# An antibody Fv against a bacterial antibiotic biosynthesis monooxygenase

A lysine stands out from a helix of this bacterial antibiotic biosynthesis monooxygenase, offering an antibody both a positive charge and a long hydrocarbon stem. The site runs along that helix and onto an adjoining strand.

Target sequence: MTEPRLVIWVEFTLQPGTREQFLDSVKRNAASSVQGEPGCRRFDVMVPQDGEDTVNLYEIYDDEAAFQAHLQTPHFAKFKSTVTEMILDQKIARLNVWENV

Starting Fv: VH: DVQLQESGPSLVKPSQTLSLTCSVTGDSITRAPWSWIRKFPGNRLEYMGYVFASENTVYNPSLKSRISITRDTSKNQYYLDLNSVTTEDTATYYCANRVLKYWGQGTLVTVSA VL: DIVLTQSPATLSVTPGNSVSLSCRASQSVYGVLHWYQQKSHESPRLLIKAATTLMSGIPSRFSGSGSGTDFTLSINSVETEDFGMYFCQQFLSEPYTFGGGTKLEIK

Co-folded model of the target and the binder:
Amino acid sequence: MTEPRLVIWVEFTLQPGTREQFLDSVKRNAASSVQGEPGCRRFDVMVPQDGEDTVNLYEIYDDEAAFQAHLQTPHFAKFKSTVTEMILDQKIARLNVWENV
Amino acid sequence: DVQLQESGPSLVKPSQTLSLTCSVTGDSITRAPWSWIRKFPGNRLEYMGYVFASENTVYNPSLKSRISITRDTSKNQYYLDLNSVTTEDTATYYCANRVLKYWGQGTLVTVSA
Amino acid sequence: DIVLTQSPATLSVTPGNSVSLSCRASQSVYGVLHWYQQKSHESPRLLIKAATTLMSGIPSRFSGSGSGTDFTLSINSVETEDFGMYFCQQFLSEPYTFGGGTKLEIK
Repeated sequence: MTEPRLVIWVEFTLQPGTREQFLDSVKRNAASSVQGEPGCRRFDVMVPQDGEDTVNLYEIYDDEAAFQAHLQTPHFAKFKSTVTEMILDQKIARLNVWENV
Repeated sequence: DVQLQESGPSLVKPSQTLSLTCSVTGDSITRAPWSWIRKFPGNRLEYMGYVFASENTVYNPSLKSRISITRDTSKNQYYLDLNSVTTEDTATYYCANRVLKYWGQGTLVTVSA
Repeated sequence: DIVLTQSPATLSVTPGNSVSLSCRASQSVYGVLHWYQQKSHESPRLLIKAATTLMSGIPSRFSGSGSGTDFTLSINSVETEDFGMYFCQQFLSEPYTFGGGTKLEIK
């Protein structure tokens, strides 16, 4: 029986005026994750339709070990070091895929 | 021009709660995440945790069952509560921003019977 | 937890000479490593962020190098005001951790 995939949902609230720089960095992290990590299935970067200083991430990994491997990559390290001072708030939720239609 | 100042008791008895206040001037506490760090006798530093604008927190796992970091934006202050202290919690406590660019002066808290 | 090991624990130097302080990480922190100075009765002061970036107001005799697991803080021509404790700190993985420190003292 296949274990359910892990979803990581992230909501960032950013310093005013930094969203474009944040998006540039997180787009590179997202691309590197999908291309270079066998356990990263999906990494969507989203902007709320009416938010100015927020960014949401929708990430799918094979399991928790795959997510921990992501956190140990050079592209994650570069992303983190570039954007940490832009982040005012961060919310993270972990979900299991219940139904993949 | 961001300044941080710790305040609170210098002596706490074992099993009690250590409670400290950080007063921030020169900027609103809603414009950064804020942290607590402590320095033990013997020069060992420990990053205790930090609090976001939403009051979400990240704690050092070694302290997770005992630590609480909270904030009050109307006073521009944030707080440390450390429960069930022992003599091993004797340290100089610093408030700082998350990335540790701005530091308070530090306050020595001694835990002794 | 990522363990940072600083060496030497104490470094004695005559003012005017140059020194290098080592910080080694138990696993790669890539470049997400910071250096702090703490003089007696003072708060820590950020000298170098991200292994190599000298903070504004820090004298140019300070420099940082390294990546991955091996990092060096160099002080060219030590001045008397430089004596004190030096700490490295990784900012990659929570909990964020510090090295044990190197005491720089007059020879």

All structures and binding effects here are computed, so they are plausible estimates rather than measurements. Antibody residues carry the prefix H: or L: and are numbered sequentially along each chain; target residues have no prefix.

At the start, the light chain covers the helical stretch from Gln72 to Glu85, including that lysine, Lys80. CDR-H3 meets Thr84 and Glu85, and CDR-H2 lies against the strand at Asp89 and Gln90. Each variant is compared with the template, the best design up to that point.

## 1. H:Ser54 to Asp and L:Tyr96 to Thr

Once H:Ser54 becomes Asp and L:Tyr96 becomes Thr, the predicted interaction with the target is undermined. The CDR-H2 serine hydrogen-bonds to Asp89. Aspartate bonds there through its backbone and forms a salt bridge with Lys91, but puts like charges together. In CDR-L3, threonine loses the tyrosine's hydrogen bond and packing with Lys80, although L:Glu94 now pairs with that lysine. Either substitution could be responsible, and the starting design remains the template.

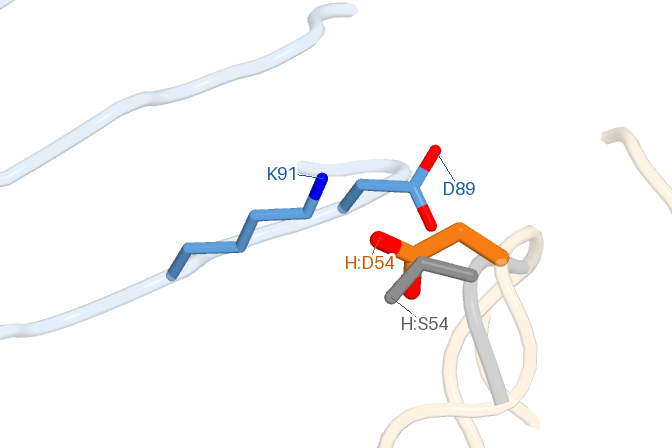
H:Ser54 to Asp beside Asp89 and Lys91, with the old side chain gray, the new one orange and target residues blue. Only one of the repeated predictions is pictured each time, with dashes for its possible hydrogen bonds; the text goes by what most predictions agree on, which may be fewer bonds.

## 2. L:Tyr30 to Arg

Predicted affinity following L:Tyr30 to Arg turns out far lower. This CDR-L1 tyrosine lies across Gln72, Thr73, Pro74 and Ala77 and hydrogen-bonds to the Gln72 backbone. With arginine, the complex has no reliable placement. A flexible, charged chain is probably a poor replacement for a ring on this largely uncharged patch, so the tyrosine stays.

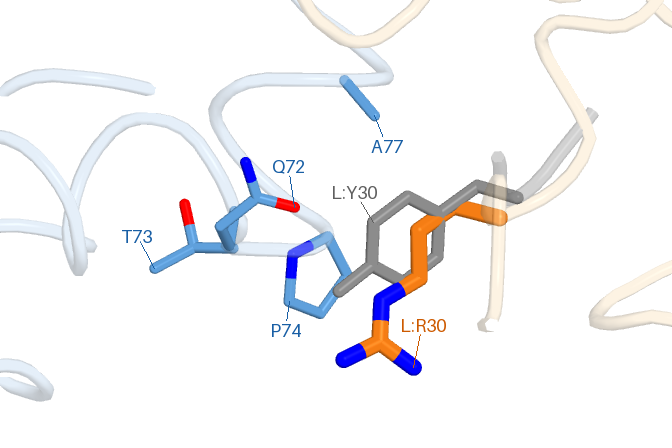
L:Tyr30 to Arg, with Gln72, Thr73, Pro74 and Ala77.

## 3. L:Val32 to Ala and L:Phe91 to Asp

The variant with L:Val32 to Ala and L:Phe91 to Asp probably binds the target worse, by prediction. Valine in CDR-L1 rests on Ala77, whereas alanine only grazes Ser81. Phenylalanine in CDR-L3 leans on Thr84, whereas aspartate finds no lasting partner. H:Arg98 gains a bond to the Thr84 backbone, but the hydrogen bonds from L:Gln27 and L:Tyr30 to Gln72 disappear. A looser fit along the helix may explain the result, and the pair is dropped.

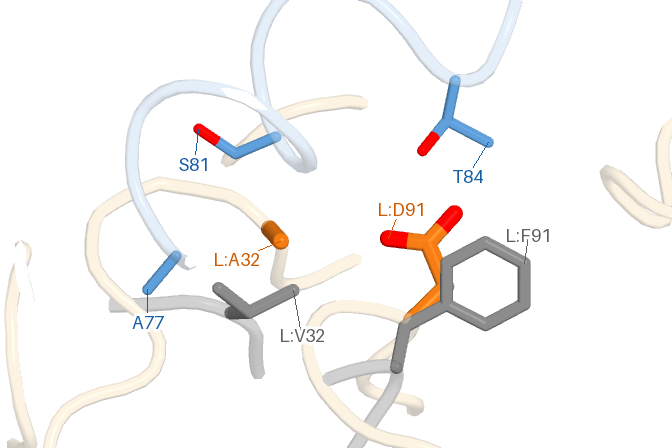
L:Phe91 to Asp and L:Val32 to Ala, with Ala77, Ser81 and Thr84.

## 4. H:Ser54 to Arg and L:Leu92 to Val

With H:Ser54 to Arg and L:Leu92 to Val, the modelled association seems to deteriorate sharply. The serine's partner is Asp89, while the CDR-L3 leucine sits against Ala77 and bonds to Lys80 through its backbone. No dependable complex emerges to show the new contacts. Arginine could complement Asp89 but might repel Lys91, and valine has less reach than leucine. Neither is kept.

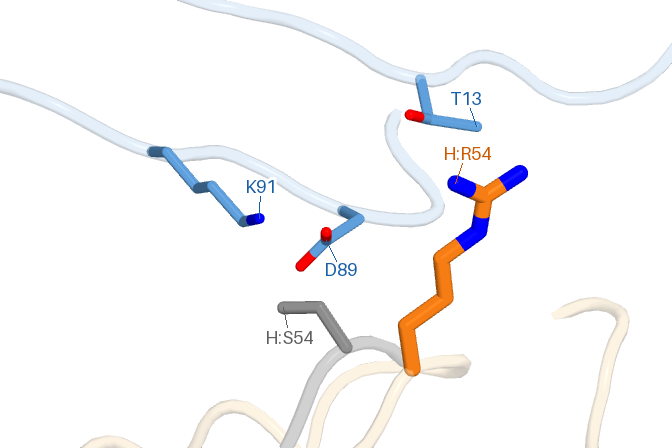
H:Ser54 to Arg, with Thr13, Asp89 and Lys91.

## 5. H:Ser54 to Asp and L:Leu92 to Ala

The expected affinity conferred by H:Ser54 to Asp and L:Leu92 to Ala trails far behind the template's. The variant cannot be placed with confidence. The same aspartate still allows a defined complex in variant 1, which casts suspicion on removing the leucine's bulk from Ala77. The accompanying substitutions differ, however, so this remains an inference. The template is unchanged.

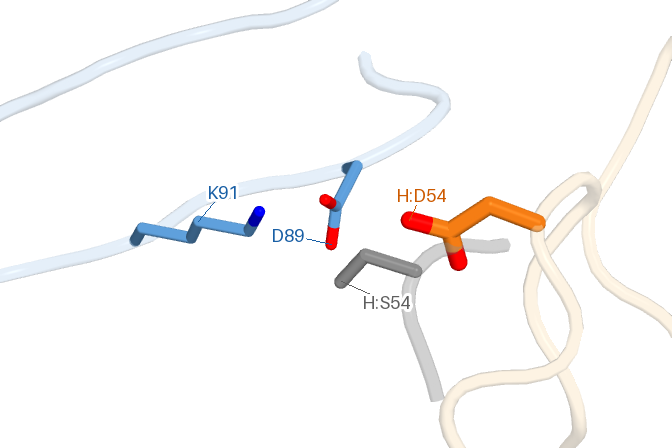
H:Ser54 to Asp, with Asp89 and Lys91.

## 6. H:Ser54 to Asn and L:Tyr30 to Leu

Once H:Ser54 becomes Asn and L:Tyr30 becomes Leu, the computed interaction is severely weakened. The binding geometry becomes uncertain. Asparagine could in principle still hydrogen-bond to Asp89, while leucine is hydrophobic but lacks the flat face that tyrosine lays over Pro74. Losing the ring is a plausible cause, though it is not tested separately here. Both substitutions are discarded.

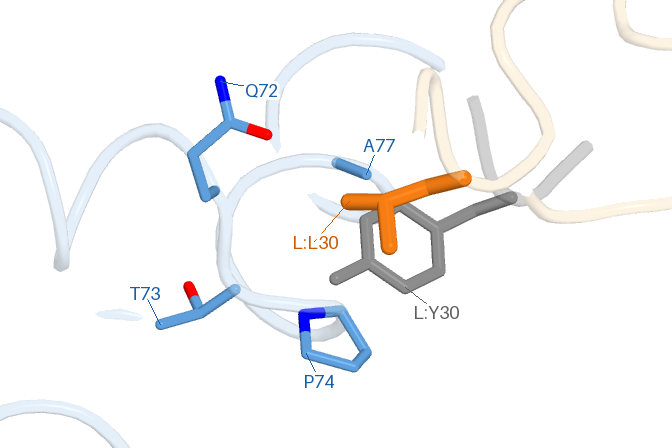
L:Tyr30 to Leu, with Gln72, Thr73, Pro74 and Ala77.

## 7. H:Ser54 to Gly and H:Arg98 to Glu

Affinity following H:Ser54 to Gly and H:Arg98 to Glu is predicted to be much lower. The CDR-H3 arginine touches Thr84 and lies near the like charge of Lys80, so a charge reversal looks attractive on paper. Yet no convincing complex forms in the model. Glutamate may be repelled by Glu85, and glycine removes the hydroxyl that serves Asp89. The starting design continues as the template.

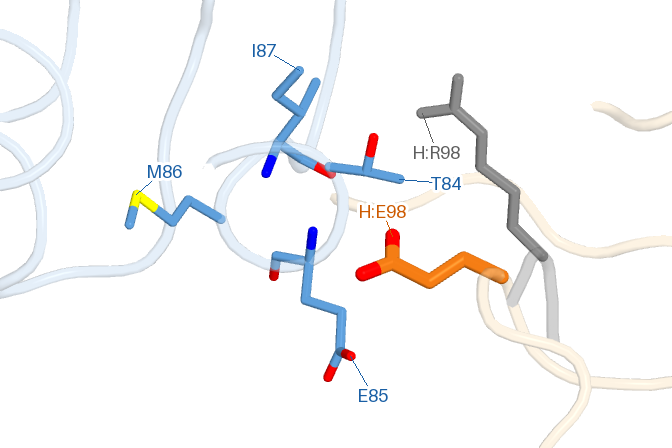
H:Arg98 to Glu, with the variant laid onto the template's pose beside Thr84, Glu85, Met86 and Ile87.

## 8. H:Asn56 to Arg and L:Met55 to Leu

The variant with H:Asn56 to Arg and L:Met55 to Leu is expected to bind worse. In CDR-H2, arginine keeps the asparagine's hydrogen bond to the Gln90 backbone and adds nothing. The CDR-L2 position has no stable target contact as either residue. Elsewhere, L:Gln27 loses its bond to Gln72 and L:Tyr96 its bond to Lys80. The local contacts do not explain these losses, and the pair is set aside.

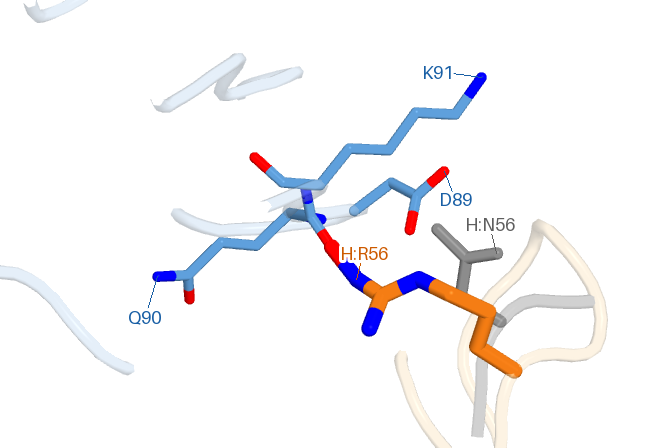
H:Asn56 to Arg, with Asp89, Gln90 and Lys91.

## 9. L:Lys49 to Pro and L:Leu92 to His

With L:Lys49 to Pro and L:Leu92 to His, the predicted association seems to deteriorate greatly. The variant has no trustworthy docked position. Proline cannot make the framework lysine's salt bridge with Glu85 and may distort the backbone. Histidine brings a polar ring to the leucine's place against Ala77. Either could be costly, and neither is carried forward.

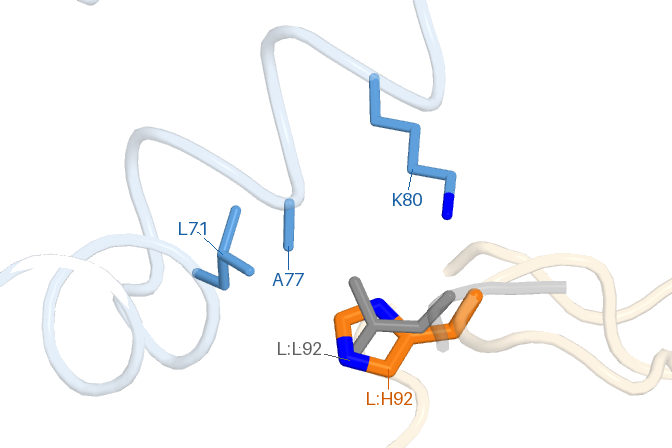
L:Leu92 to His, with Leu71, Ala77 and Lys80.

## 10. H:Phe52 to Trp and L:Phe91 to Asp

The predicted affinity conferred by H:Phe52 to Trp and L:Phe91 to Asp exceeds that of the template. Phenylalanine in CDR-H2 covers Asp89 and Gln90, and the larger indole extends that cover to Ile87 and Leu88. L:Asp91 gives up the packing on Thr84 but bonds to Lys80 through its backbone.

H:Arg98 now hydrogen-bonds to both the side chain and backbone of Thr84 and is clear of Lys80, while H:Lys101 pairs with Glu85. The bonds from H:Asn56 to Gln90 and L:Tyr96 to Lys80 are lost. Wider strand coverage is a plausible source of the gain, but neither substitution is isolated. Both enter the new template.

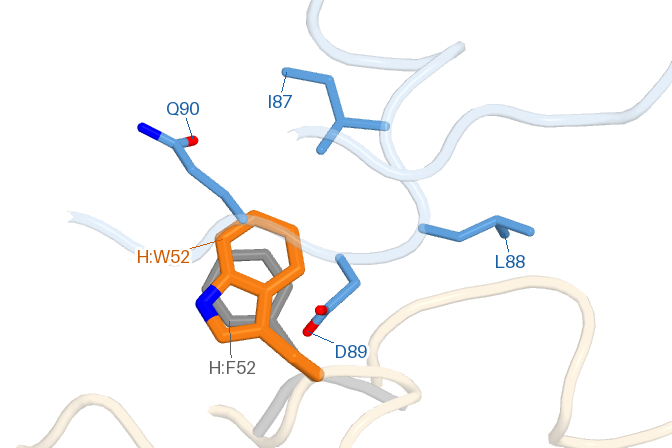
H:Phe52 to Trp, with Ile87, Leu88, Asp89 and Gln90.

## 11. L:Gly31 to Glu

Once L:Gly31 becomes Glu, the modelled interaction is preserved at about the template's level. The CDR-L1 glycine has no persistent contact, and glutamate merely brushes Ala77, Lys78 and Ser81, forming no salt bridge. The position apparently has room for a side chain but gains little from this one. Glycine stays.

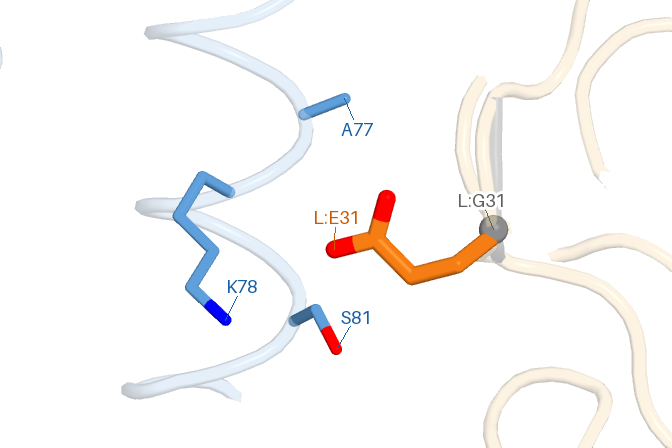
L:Gly31 to Glu, with Ala77, Lys78 and Ser81.

## 12. L:Leu92 to Phe

Computed affinity following L:Leu92 to Phe turns out lower. In this template, leucine nestles against Phe76 and Ala77. Phenylalanine retains Ala77 and the backbone bond to Lys80 but trades Phe76 for Gln72, and the salt bridge between H:Lys101 and Glu85 is lost. Together with the valine, alanine and histidine variants, this suggests that leucine's shape matters beyond simple hydrophobicity. Leucine is retained.

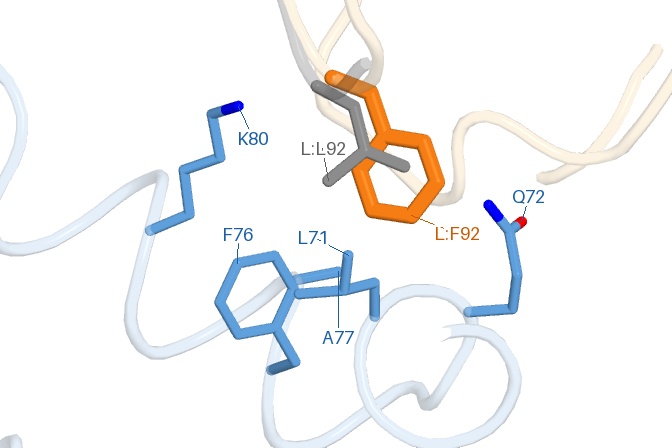
L:Leu92 to Phe, with Leu71, Gln72, Phe76, Ala77 and Lys80.

## 13. L:Tyr30 to Asn and L:Tyr96 to Ala

The variant with L:Tyr30 to Asn and L:Tyr96 to Ala probably binds worse, according to the prediction. Asparagine hydrogen-bonds to the backbones of Gln72 and Thr73, but its packing shrinks to Pro74 and Ala77. L:Tyr96 only skims Lys80 in this template, and alanine makes no regular contact. H:Arg98 loses its Thr84 bonds and is again close to Lys80, and H:Lys101 leaves Glu85. The added hydrogen bond apparently cannot offset these losses, so both tyrosines stay.

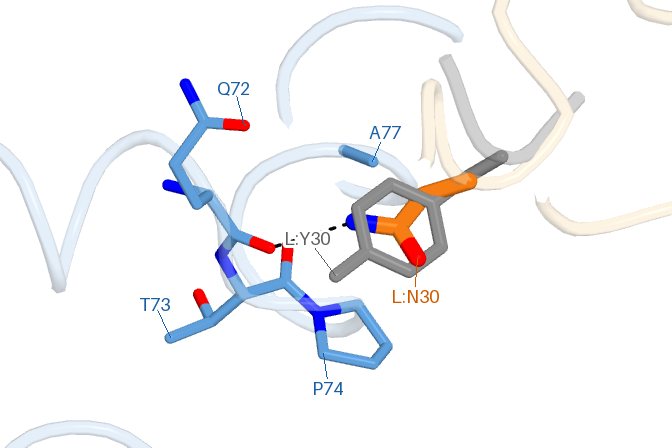
L:Tyr30 to Asn, with Gln72, Thr73, Pro74 and Ala77.

## 14. L:Ser93 to Tyr

With L:Ser93 to Tyr, the modelled association seems to improve. The CDR-L3 serine makes no sustained contact, whereas tyrosine reaches Leu71, lying against it and hydrogen-bonding to its backbone. L:Leu92 adds packing on Lys80, while L:Asp91 loses its bond there. This lone substitution earns the credit, probably by extending the interface with a side chain that is both hydrophobic and able to hydrogen-bond. It joins the template.

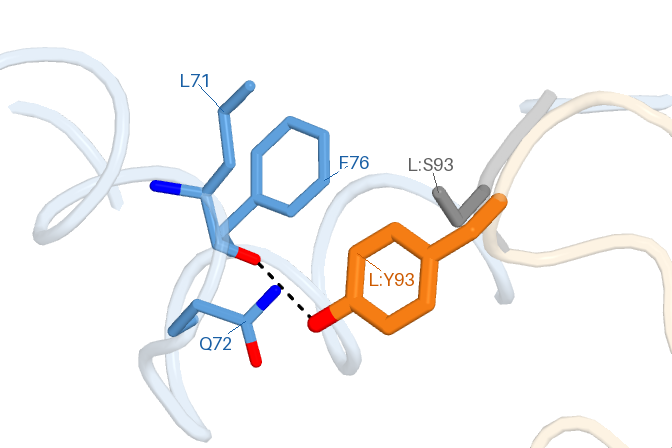
L:Ser93 to Tyr, with Leu71, Gln72 and Phe76.

## 15. H:Asn56 to Arg and L:Tyr30 to Phe

The expected affinity conferred by H:Asn56 to Arg and L:Tyr30 to Phe surpasses the template's. The asparagine has only a glancing contact with Lys91. Arginine lies along that residue, forms a salt bridge with Asp89 and restores the bond to the Gln90 backbone. It makes no such bridge in variant 8, so its value may depend on its surroundings, perhaps H:Trp52. Phenylalanine gives up the hydrogen bond to Gln72 but keeps all the ring's packing. Both are adopted, though their contributions cannot be separated.

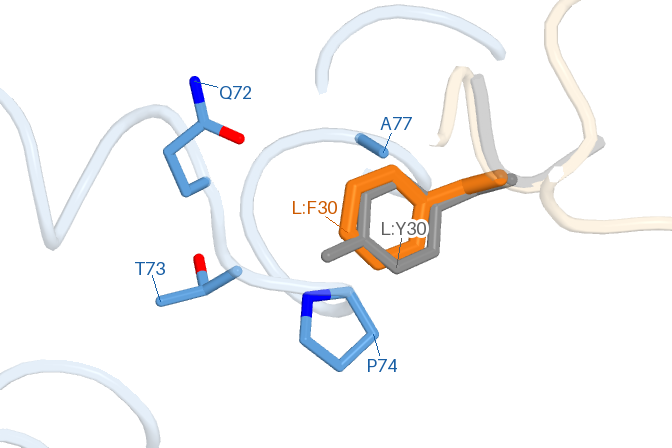
L:Tyr30 to Phe, with Gln72, Thr73, Pro74 and Ala77.

## What this target wants from a binder

Variant 15 is the best design overall, with a confidently modelled interface and far better predicted binding than the start. It carries H:Trp52, H:Arg56, L:Phe30, L:Asp91 and L:Tyr93.

Final Fv: VH: DVQLQESGPSLVKPSQTLSLTCSVTGDSITRAPWSWIRKFPGNRLEYMGYVWASERTVYNPSLKSRISITRDTSKNQYYLDLNSVTTEDTATYYCANRVLKYWGQGTLVTVSA VL: DIVLTQSPATLSVTPGNSVSLSCRASQSVFGVLHWYQQKSHESPRLLIKAATTLMSGIPSRFSGSGSGTDFTLSINSVETEDFGMYFCQQDLYEPYTFGGGTKLEIK

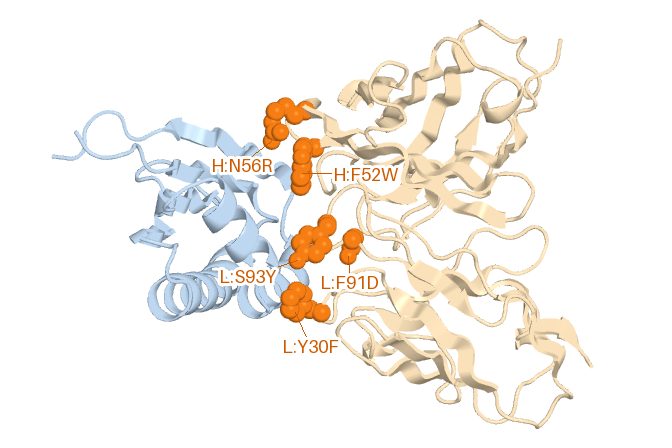
The final complex, with the target pale blue, the binder pale orange and side chains that differ from the start as orange spheres.

Along the helical stretch, the predictions favor well-fitted hydrophobic side chains: an aromatic ring at L:30 over Pro74, with the hydroxyl apparently dispensable; leucine at L:92 against Phe76, Ala77 and Lys80; and tyrosine at L:93 reaching Leu71. L:Val32 also covers Ala77. L:Asp91 ends without a steady target contact, so its own value is uncertain.

Toward the strand, they favor tryptophan at H:52 across Ile87 to Gln90, supported by polar partners: H:Ser54 and H:Arg56 for Asp89, H:Arg98 for Thr84, and L:Lys49 for Glu85.

They disfavor non-aromatic residues at L:30 and every replacement tried at L:92. Variants that replace H:Ser54, H:Arg98, L:Val32, L:Lys49 or L:Tyr96 also fare worse, but always alongside another substitution, so those warnings are less certain.